The binder covered a surface of the target, a GIY-YIG domain-containing protein, made of a short strand, an aromatic patch and a stretch rich in lysine and arginine. Structures and the effects of sequence changes were all computed, not measured.

Target sequence: MKISAAQGGFVYIMASDRNGTLYVGVTSNLPQRVAQHREELLDGFTKKYAVHLLVYFEACPDMESAIQREKALKKWRREWKLKLIEEKNPYWRDLYNDLFE

Starting minibinder, 69 residues: QPLTEEELIEQIVRQFRAAFLKLYRAGDRAGLSKAWDEAEDAFQNNFGDEDEEPYAEFEREMRRWLASQ

Folding the sequences together gives this model.
């Protein structure tokens, strides 16, 4: 799996728990950004909102398309976001360690 | 067990209540403005665009609560 995209980007979803609160984000450096979310669980103003499980991600050809995808995905109904996650990750595994394979 | 809508809203409220109170007591108007933006984003992430009532209820309740502090 390609997780480093010098010209591209990633759209991802973090969750607090299986079927919990969600955060939809976009980044050019997925491992670094997810590590930041995981550290925010323990720290500061945003730690209670900062969700820590990486439950979904997808690569986009460039950051512009990743940003457009992220904006669209945020607007989806919650049920649609849950279905997207469960399509490839039905048990809501934390995918963080998969990024380092 | 999936969160009910009520439980999800309550979790988001708890996540933001302490931050809003801290910023409110500090008189940090720019920080409050940013916190409101972040809260709206949290509701969009969790409910999307088609259900605006959860955020509207959150906003009403949070403003009322802050005014009582």
């Amino acid at each position: 799996m390609k997780i480093s995209a010098a010209q591209g980007g990633f759209v991802y979803i973090m969750a607090s728990d299986r079927n919990g609160t969600l955060y939809v984000g976009v980044t050019s450096n997925l491992p670094q950004r997810v590590a930041q979310h995981r550290e925010e669980l323990l720290d500061g103003f945003t730690k209670k909102y900062a969700v820590h499980l990486l439950v979904y991600f997808e690569a986009c050809p460039d950051m512009e398309s990743a940003i457009q995808r992220e904006k669209a995905l945020k607007k989806w109904r919650r049920e649609w976001k849950l279905k997207l996650i469960e399509e490839k990750n039905p048990y809501w595994r934390d995918l963080y360690n998969d990024l380092f394979e | 067990q999936p969160l009910t809508e009520e439980e999800l809203i309550e979790q988001i409220v708890r996540q933001f209540r302490a931050a809003f109170l801290k910023l409110y007591r500090a008189g940090d108007r720019a920080g409050l403005s940013k916190a409101w933006d972040e809260a709206e984003d949290a509701f969009q992430n969790n409910f999307g665009d088609e259900d605006e009532e959860p955020y509207a209820e959150f906003e009403r309740e949070m403003r009322r609560w802050l005014a009582s502090q």

At the start, binder helix 1 lay against target Thr21 and the aromatic patch of Phe45 and Tyr49. Binder helix 2 set Asn45 and Asn46 against the target strand, Leu22 to Val24. That helix and the following loop also reached the target's basic Lys74, Lys75, Arg77, Arg78 and Lys81.

## Mutant 1

The pair p.Ile12Leu + p.Asn45Asp was predicted to make the binder more potent at binding than the starting design. In helix 1, Leu12 rested on target Thr21, which isoleucine had only grazed. In helix 2, Asp45 kept asparagine's packing on target Tyr23 and Val24 and its backbone hydrogen bond to Lys81. It traded a hydrogen bond to target Tyr49 for one to the Val24 backbone, and took over the Lys74 salt bridge from binder Asp41. A carboxylate plausibly suited this spot between a backbone amide and a lysine, though either mutation may have helped. Both were kept.

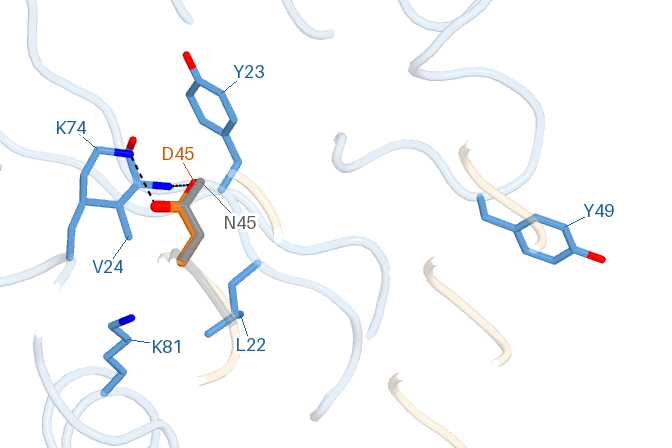
Binder p.Asn45Asp, with the old side chain gray, the new one orange, and target residues including Val24, Tyr49 and Lys74 blue. These views use one predicted model apiece and draw its polar contacts as dashes; only those that persist from model to model count as bonds in the text.

## Mutant 2

Following p.Asp51Phe + p.Glu59Gln, the modelled complex was more stable than that of the running best. Neither helix 3 position made lasting contact with the target before or after, and binder Glu50 lost its salt bridge to target Arg77. The contacts did not explain the gain. Both mutations were carried forward.

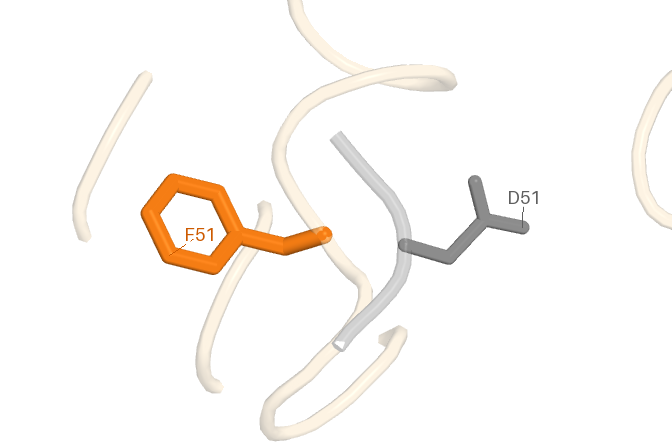
Binder p.Asp51Phe, with the old binder laid onto the new pose and no target residue near enough to draw.

## Mutant 3

The p.Val13Phe + p.Ala19Gly + p.Glu38Phe mutant, modelled with the target, seemed a stronger binder and became the running best. In helix 2, Glu38 had by then no stable contact, whereas Phe38 nestled against target Tyr23, Phe45, Thr46 and Tyr49. In helix 1, position 13 stayed off the target, and Gly19 skimmed target Phe45, as alanine had, and also Lys48. Binder Phe16, Phe20 and Leu23 gained packing on target Phe45. The new ring, perhaps with room freed by glycine, probably helped bury the aromatic patch.

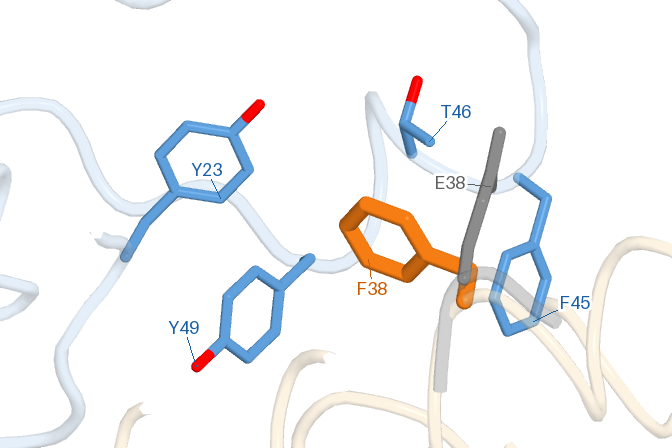
Binder p.Glu38Phe with target Tyr23, Phe45, Thr46 and Tyr49.

## Mutant 4

Compared with the running best, the binder carrying p.Gln1Asp + p.Phe16Leu + p.Tyr55Phe showed essentially no change in predicted affinity. In helix 1, Leu16 covered target Phe45 and Tyr49 as phenylalanine had, suggesting that a ring was dispensable there. The binder's first residue lost a faint contact with target Asn19, its Leu23 came off target Phe45, and position 55 in helix 3 remained outside the interface. The mutations were not kept.

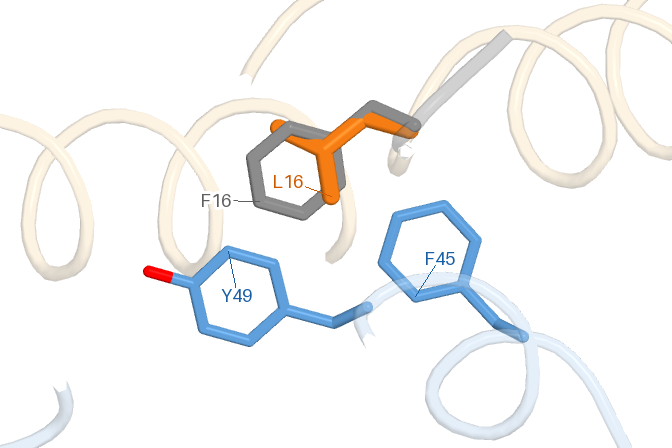
Binder p.Phe16Leu with target Phe45 and Tyr49.

## Mutant 5

With p.Gln15Ala + p.Asp45Asn + p.Asn46Ile included, the binder was expected to underperform the running best by a wide margin. No reliable pose emerged, so only the old contacts offered clues. Binder Gln15 had hydrogen-bonded to target Thr21, Asp45 had paired with target Lys74, and Asn46 had hydrogen-bonded to target Tyr49, Arg78 and the Leu22 backbone. Stripping so much of this polar network probably caused the drop. The running best stood.

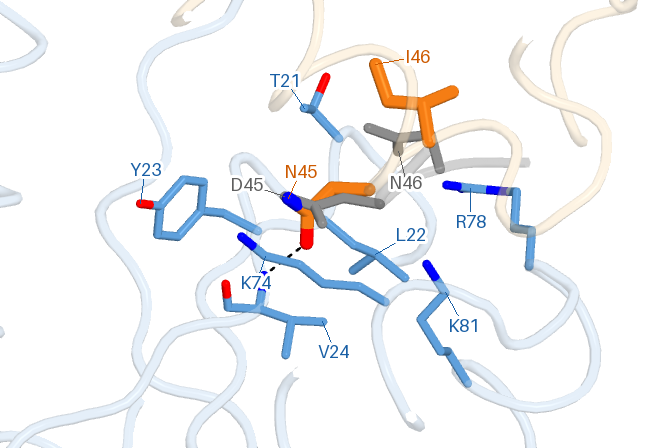
Binder p.Asp45Asn + p.Asn46Ile with target Thr21 to Val24, Lys74, Arg78 and Lys81.

## Mutant 6

The binder was altered by p.Leu12Tyr + p.Ala35Tyr. Its predicted grip loosened greatly, and the pair was dropped. Binder Leu12 had sat against target Thr21 and Tyr49, and Ala35, in helix 2, against target Phe45. The mutant could not be placed with confidence; one or both tyrosines may have been too bulky for these packed sites.

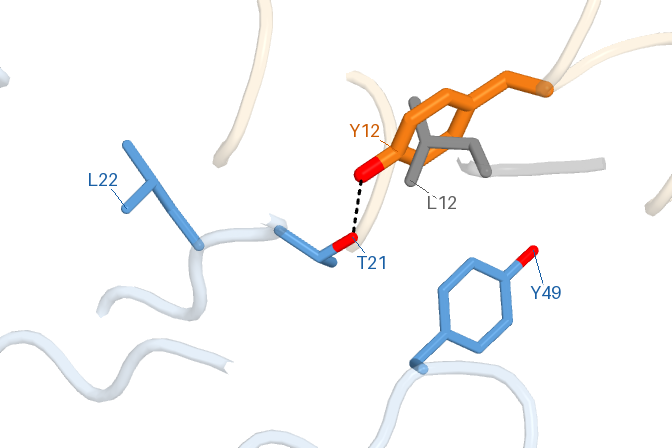
Binder p.Leu12Tyr with target Thr21, Leu22 and Tyr49.

## Mutant 7

The pair p.Asp45Leu + p.Phe47Tyr was predicted to render the binder far less potent at binding than the running best, and was discarded. Leu45 still lay on target Tyr23 and Val24, but its hydrocarbon side chain could neither hydrogen-bond to the strand nor pair with the charge of Lys74. Binder Gln44 lost its hold on target Lys74 and Lys81, and binder Phe38 left target Tyr23. Position 47, ending helix 2, only brushed target Trp76 to Arg78 either way, making the lost carboxylate the likelier cause.

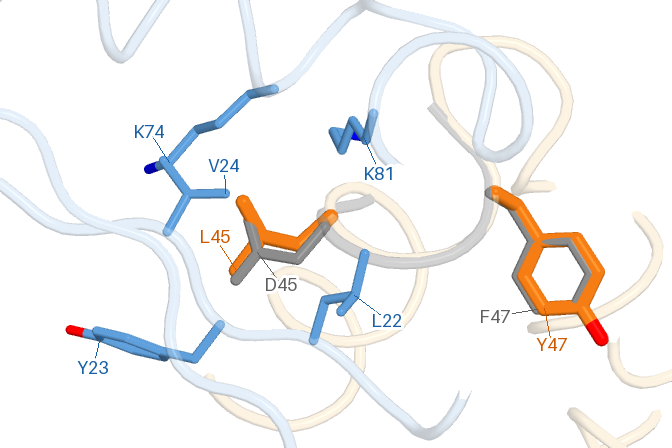
Binder p.Asp45Leu + p.Phe47Tyr with target Leu22 to Val24, Lys74 and Lys81.

## Mutant 8

Following p.Phe38Lys + p.Asp45Thr, the complex was computed to be less stable, and neither mutation was kept. Lys38 gave up the ring's packing on the aromatic patch. Thr45 lay along the target strand without the Val24 hydrogen bond or Lys74 salt bridge. Binder Asp41 picked up that lysine and Arg14 reached target Tyr49, but helix 1 lost other packing, and the new contacts apparently did not compensate.

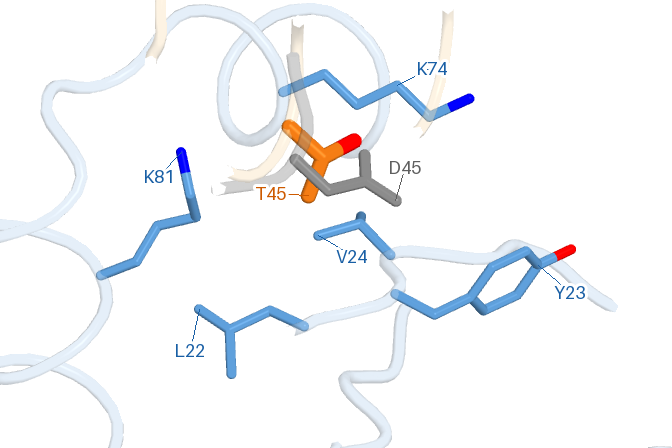
Binder p.Asp45Thr with target Leu22 to Val24, Lys74 and Lys81.

## Mutant 9

The p.Gln11Ala + p.Phe16Leu + p.Glu61Arg mutant, modelled in complex, appeared to bind more strongly and became the running best. In helix 1, Ala11 only grazed target Thr21, where glutamine had packed, and Leu16 retained contact with target Phe45 and Tyr49. Position 61 in helix 3 stayed clear of the target, while binder Phe38 lost touch with target Tyr23. These contacts gave no clear reason for the gain, and Leu16 had also appeared in the neutral mutant 4.

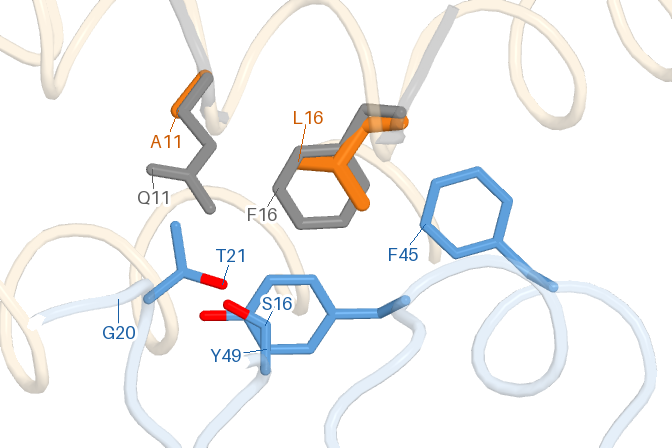
Binder p.Gln11Ala + p.Phe16Leu with target residues including Thr21, Phe45 and Tyr49.

## Mutant 10

Against the running best, the binder carrying p.Ala35Gln + p.Gly48Ser showed a large loss of predicted affinity and was set aside. Gln35 lost alanine's contact with target Phe45, and binder Leu16, Phe20 and Leu23 also came off that ring, although Phe38 regained target Tyr23. In the binder loop, Ser48 pressed on target Lys75, where glycine had lightly touched Lys74 to Trp76 and Lys81. Glutamine may have pried the hydrophobic cluster open, or serine may have strained a turn suited to glycine.

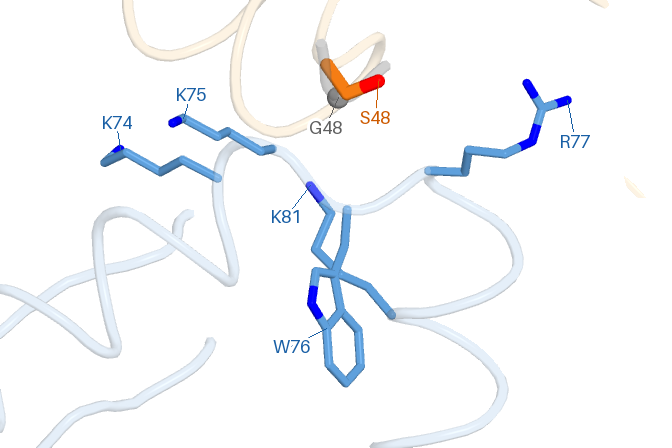
Binder p.Gly48Ser with target Lys74 to Arg77 and Lys81.

## Mutant 11

With p.Asp41Arg + p.Gly48Ser included, the binder was expected to fall far short of the running best, which stayed in place. Its pose was uncertain. Binder Asp41, in helix 2, had sat at the edge of target Lys74, so arginine may have brought like charges together. Ser48 was again a suspect, but had not been tested alone.

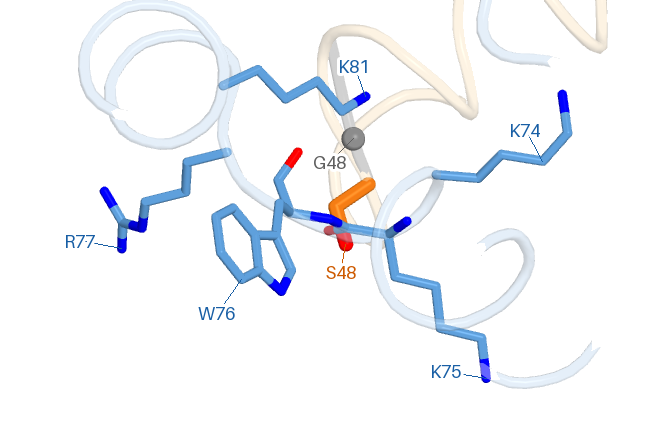
Binder p.Gly48Ser, laid onto the earlier design's pose, with target Lys74 to Arg77 and Lys81.

## Mutant 12

The binder was altered by p.Gln1Pro + p.Asp45Tyr. Its modelled grip loosened, and the pair was not retained. Pro1, like glutamine, scarcely met target Asn19. Tyr45 spread over target Leu22 to Val24 and Lys74, but lacked the strand hydrogen bond and the salt bridge. Broader packing seemed a poor substitute for those polar contacts.

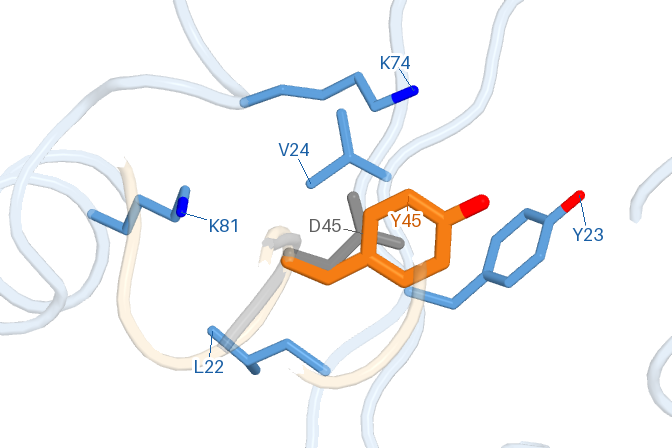
Binder p.Asp45Tyr with target Leu22 to Val24, Lys74 and Lys81.

## Mutant 13

The set p.Phe38Ala + p.Asp41Ala + p.Asp49Leu was predicted to leave the binder far less potent at binding, and was dropped. Ala38 touched target Phe45 and made a backbone hydrogen bond to Tyr49, but no longer packed against Thr46 or Tyr49. Ala41 lost a marginal contact with target Lys74. In the binder loop, Leu49 still leaned on target Lys75, without the former backbone-to-backbone hydrogen bond. Binder Gln44 and Asn46 also let go of target Lys74 and Tyr49, respectively. Together these losses presumably outweighed a restored salt bridge from binder Glu50 to target Arg77.

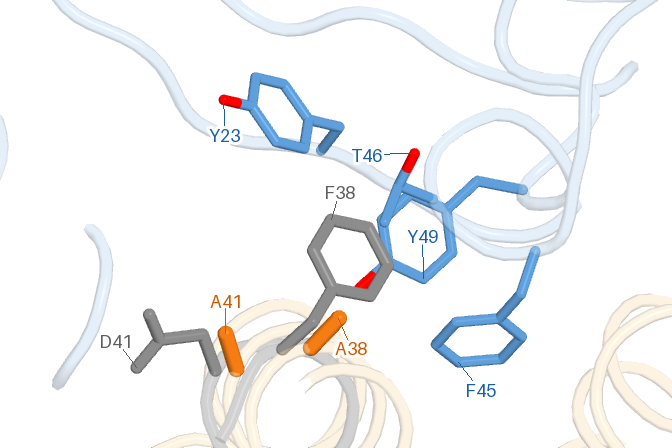
Binder p.Phe38Ala + p.Asp41Ala with target Tyr23, Phe45, Thr46 and Tyr49.

## Mutant 14

Following p.Gln15Glu + p.Asp45Asn, the predicted complex was less stable, leaving the running best unchanged. In helix 1, Glu15 preserved glutamine's contacts with target Thr21 and Tyr49. Asn45, close to aspartate in shape but neutral, lost the bonds to target Val24 and Lys74, and binder Asp41 paired with the lysine instead. This pointed to the charge at binder position 45, though a cost from Glu15 could not be excluded.

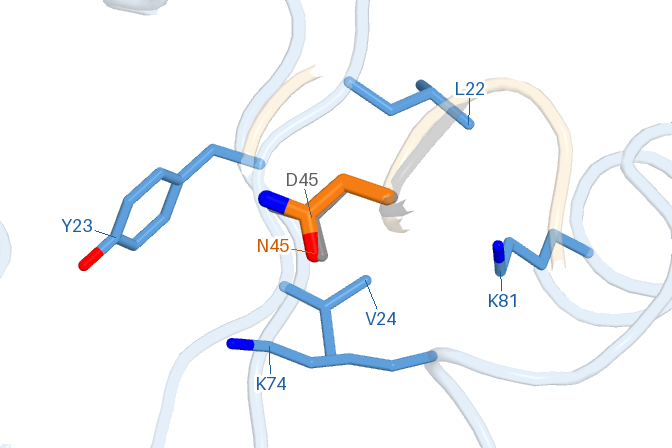
Binder p.Asp45Asn with target Leu22 to Val24, Lys74 and Lys81.

## Mutant 15

The p.Phe38Arg + p.Asp45Arg mutant, as modelled, seemed a far weaker binder and was discarded. It had no dependable placement on the target. One arginine replaced the ring on the aromatic patch, and the other reversed the charge facing target Lys74, so lost packing and repulsion were both plausible.

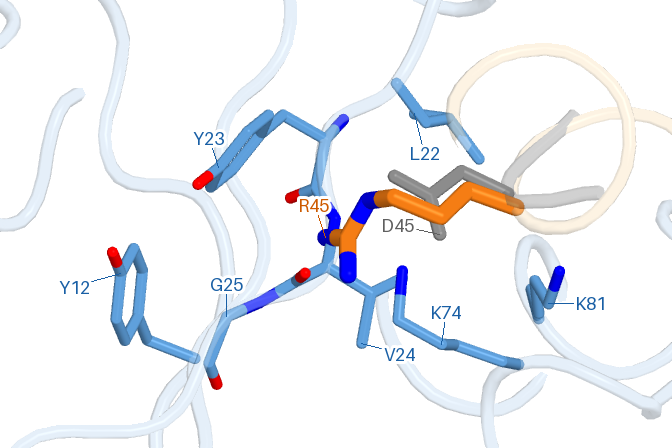
Binder p.Asp45Arg, laid onto the earlier design's pose, with target residues including Tyr23, Val24 and Lys74.

## Mutant 16

Relative to the running best, the binder carrying p.Gly19Leu + p.Ala35Val + p.Asp41Phe showed a steep loss of computed affinity and was not kept. Its new contacts could not be assigned reliably. Binder Gly19 and Ala35 had both bordered target Phe45, which larger side chains may have crowded, while Phe41 removed a negative charge near target Lys74.

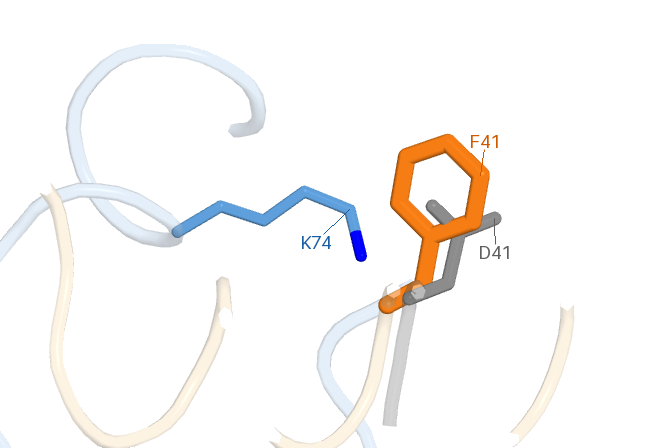
Binder p.Asp41Phe, laid onto the earlier design's pose, with target Lys74.

## Final design

Mutant 9 was the overall best, with predicted binding far stronger than at the start. It combined the mutations of mutants 1, 2, 3 and 9.

Final sequence: QPLTEEELIEALFRQLRAGFLKLYRAGDRAGLSKAWDFAEDAFQDNFGDEFEEPYAEFQRRMRRWLASQ

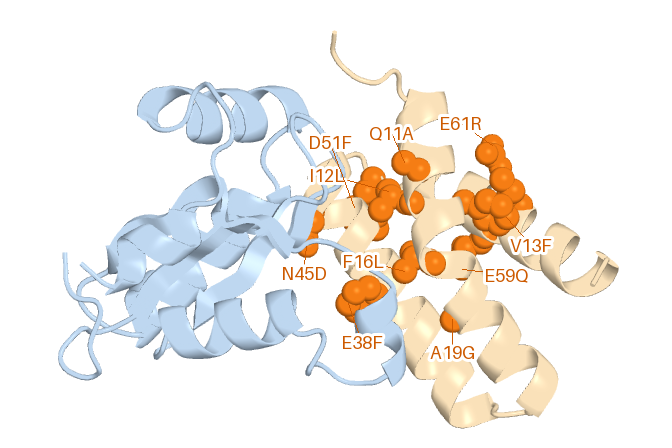
The whole final complex, target pale blue and binder pale orange, with side chains that differ from the start as orange spheres.

The predictions favored a polar anchor beside a hydrophobic cluster. In the anchor, binder Asp45 linked the target's Val24 backbone and Lys74, while binder Asn46 and Gln15 supplied hydrogen bonds around target Thr21 and Leu22. The backbones of binder Gln44 and Asp49 held target Lys81 and Lys75. Over target Phe45 and Tyr49, the favored binder had an aromatic ring at 38, hydrophobic side chains at 12, 16, 20 and 23, and small residues at 19, 35 and 42.

The predictions disfavored replacing binder Asp45 or Phe38, adding much bulk at 12, 19 or 35, and putting serine in place of Gly48. All of these changes came alongside others, so the case was firmest for Asp45, where every mutant that replaced it was predicted to bind more weakly.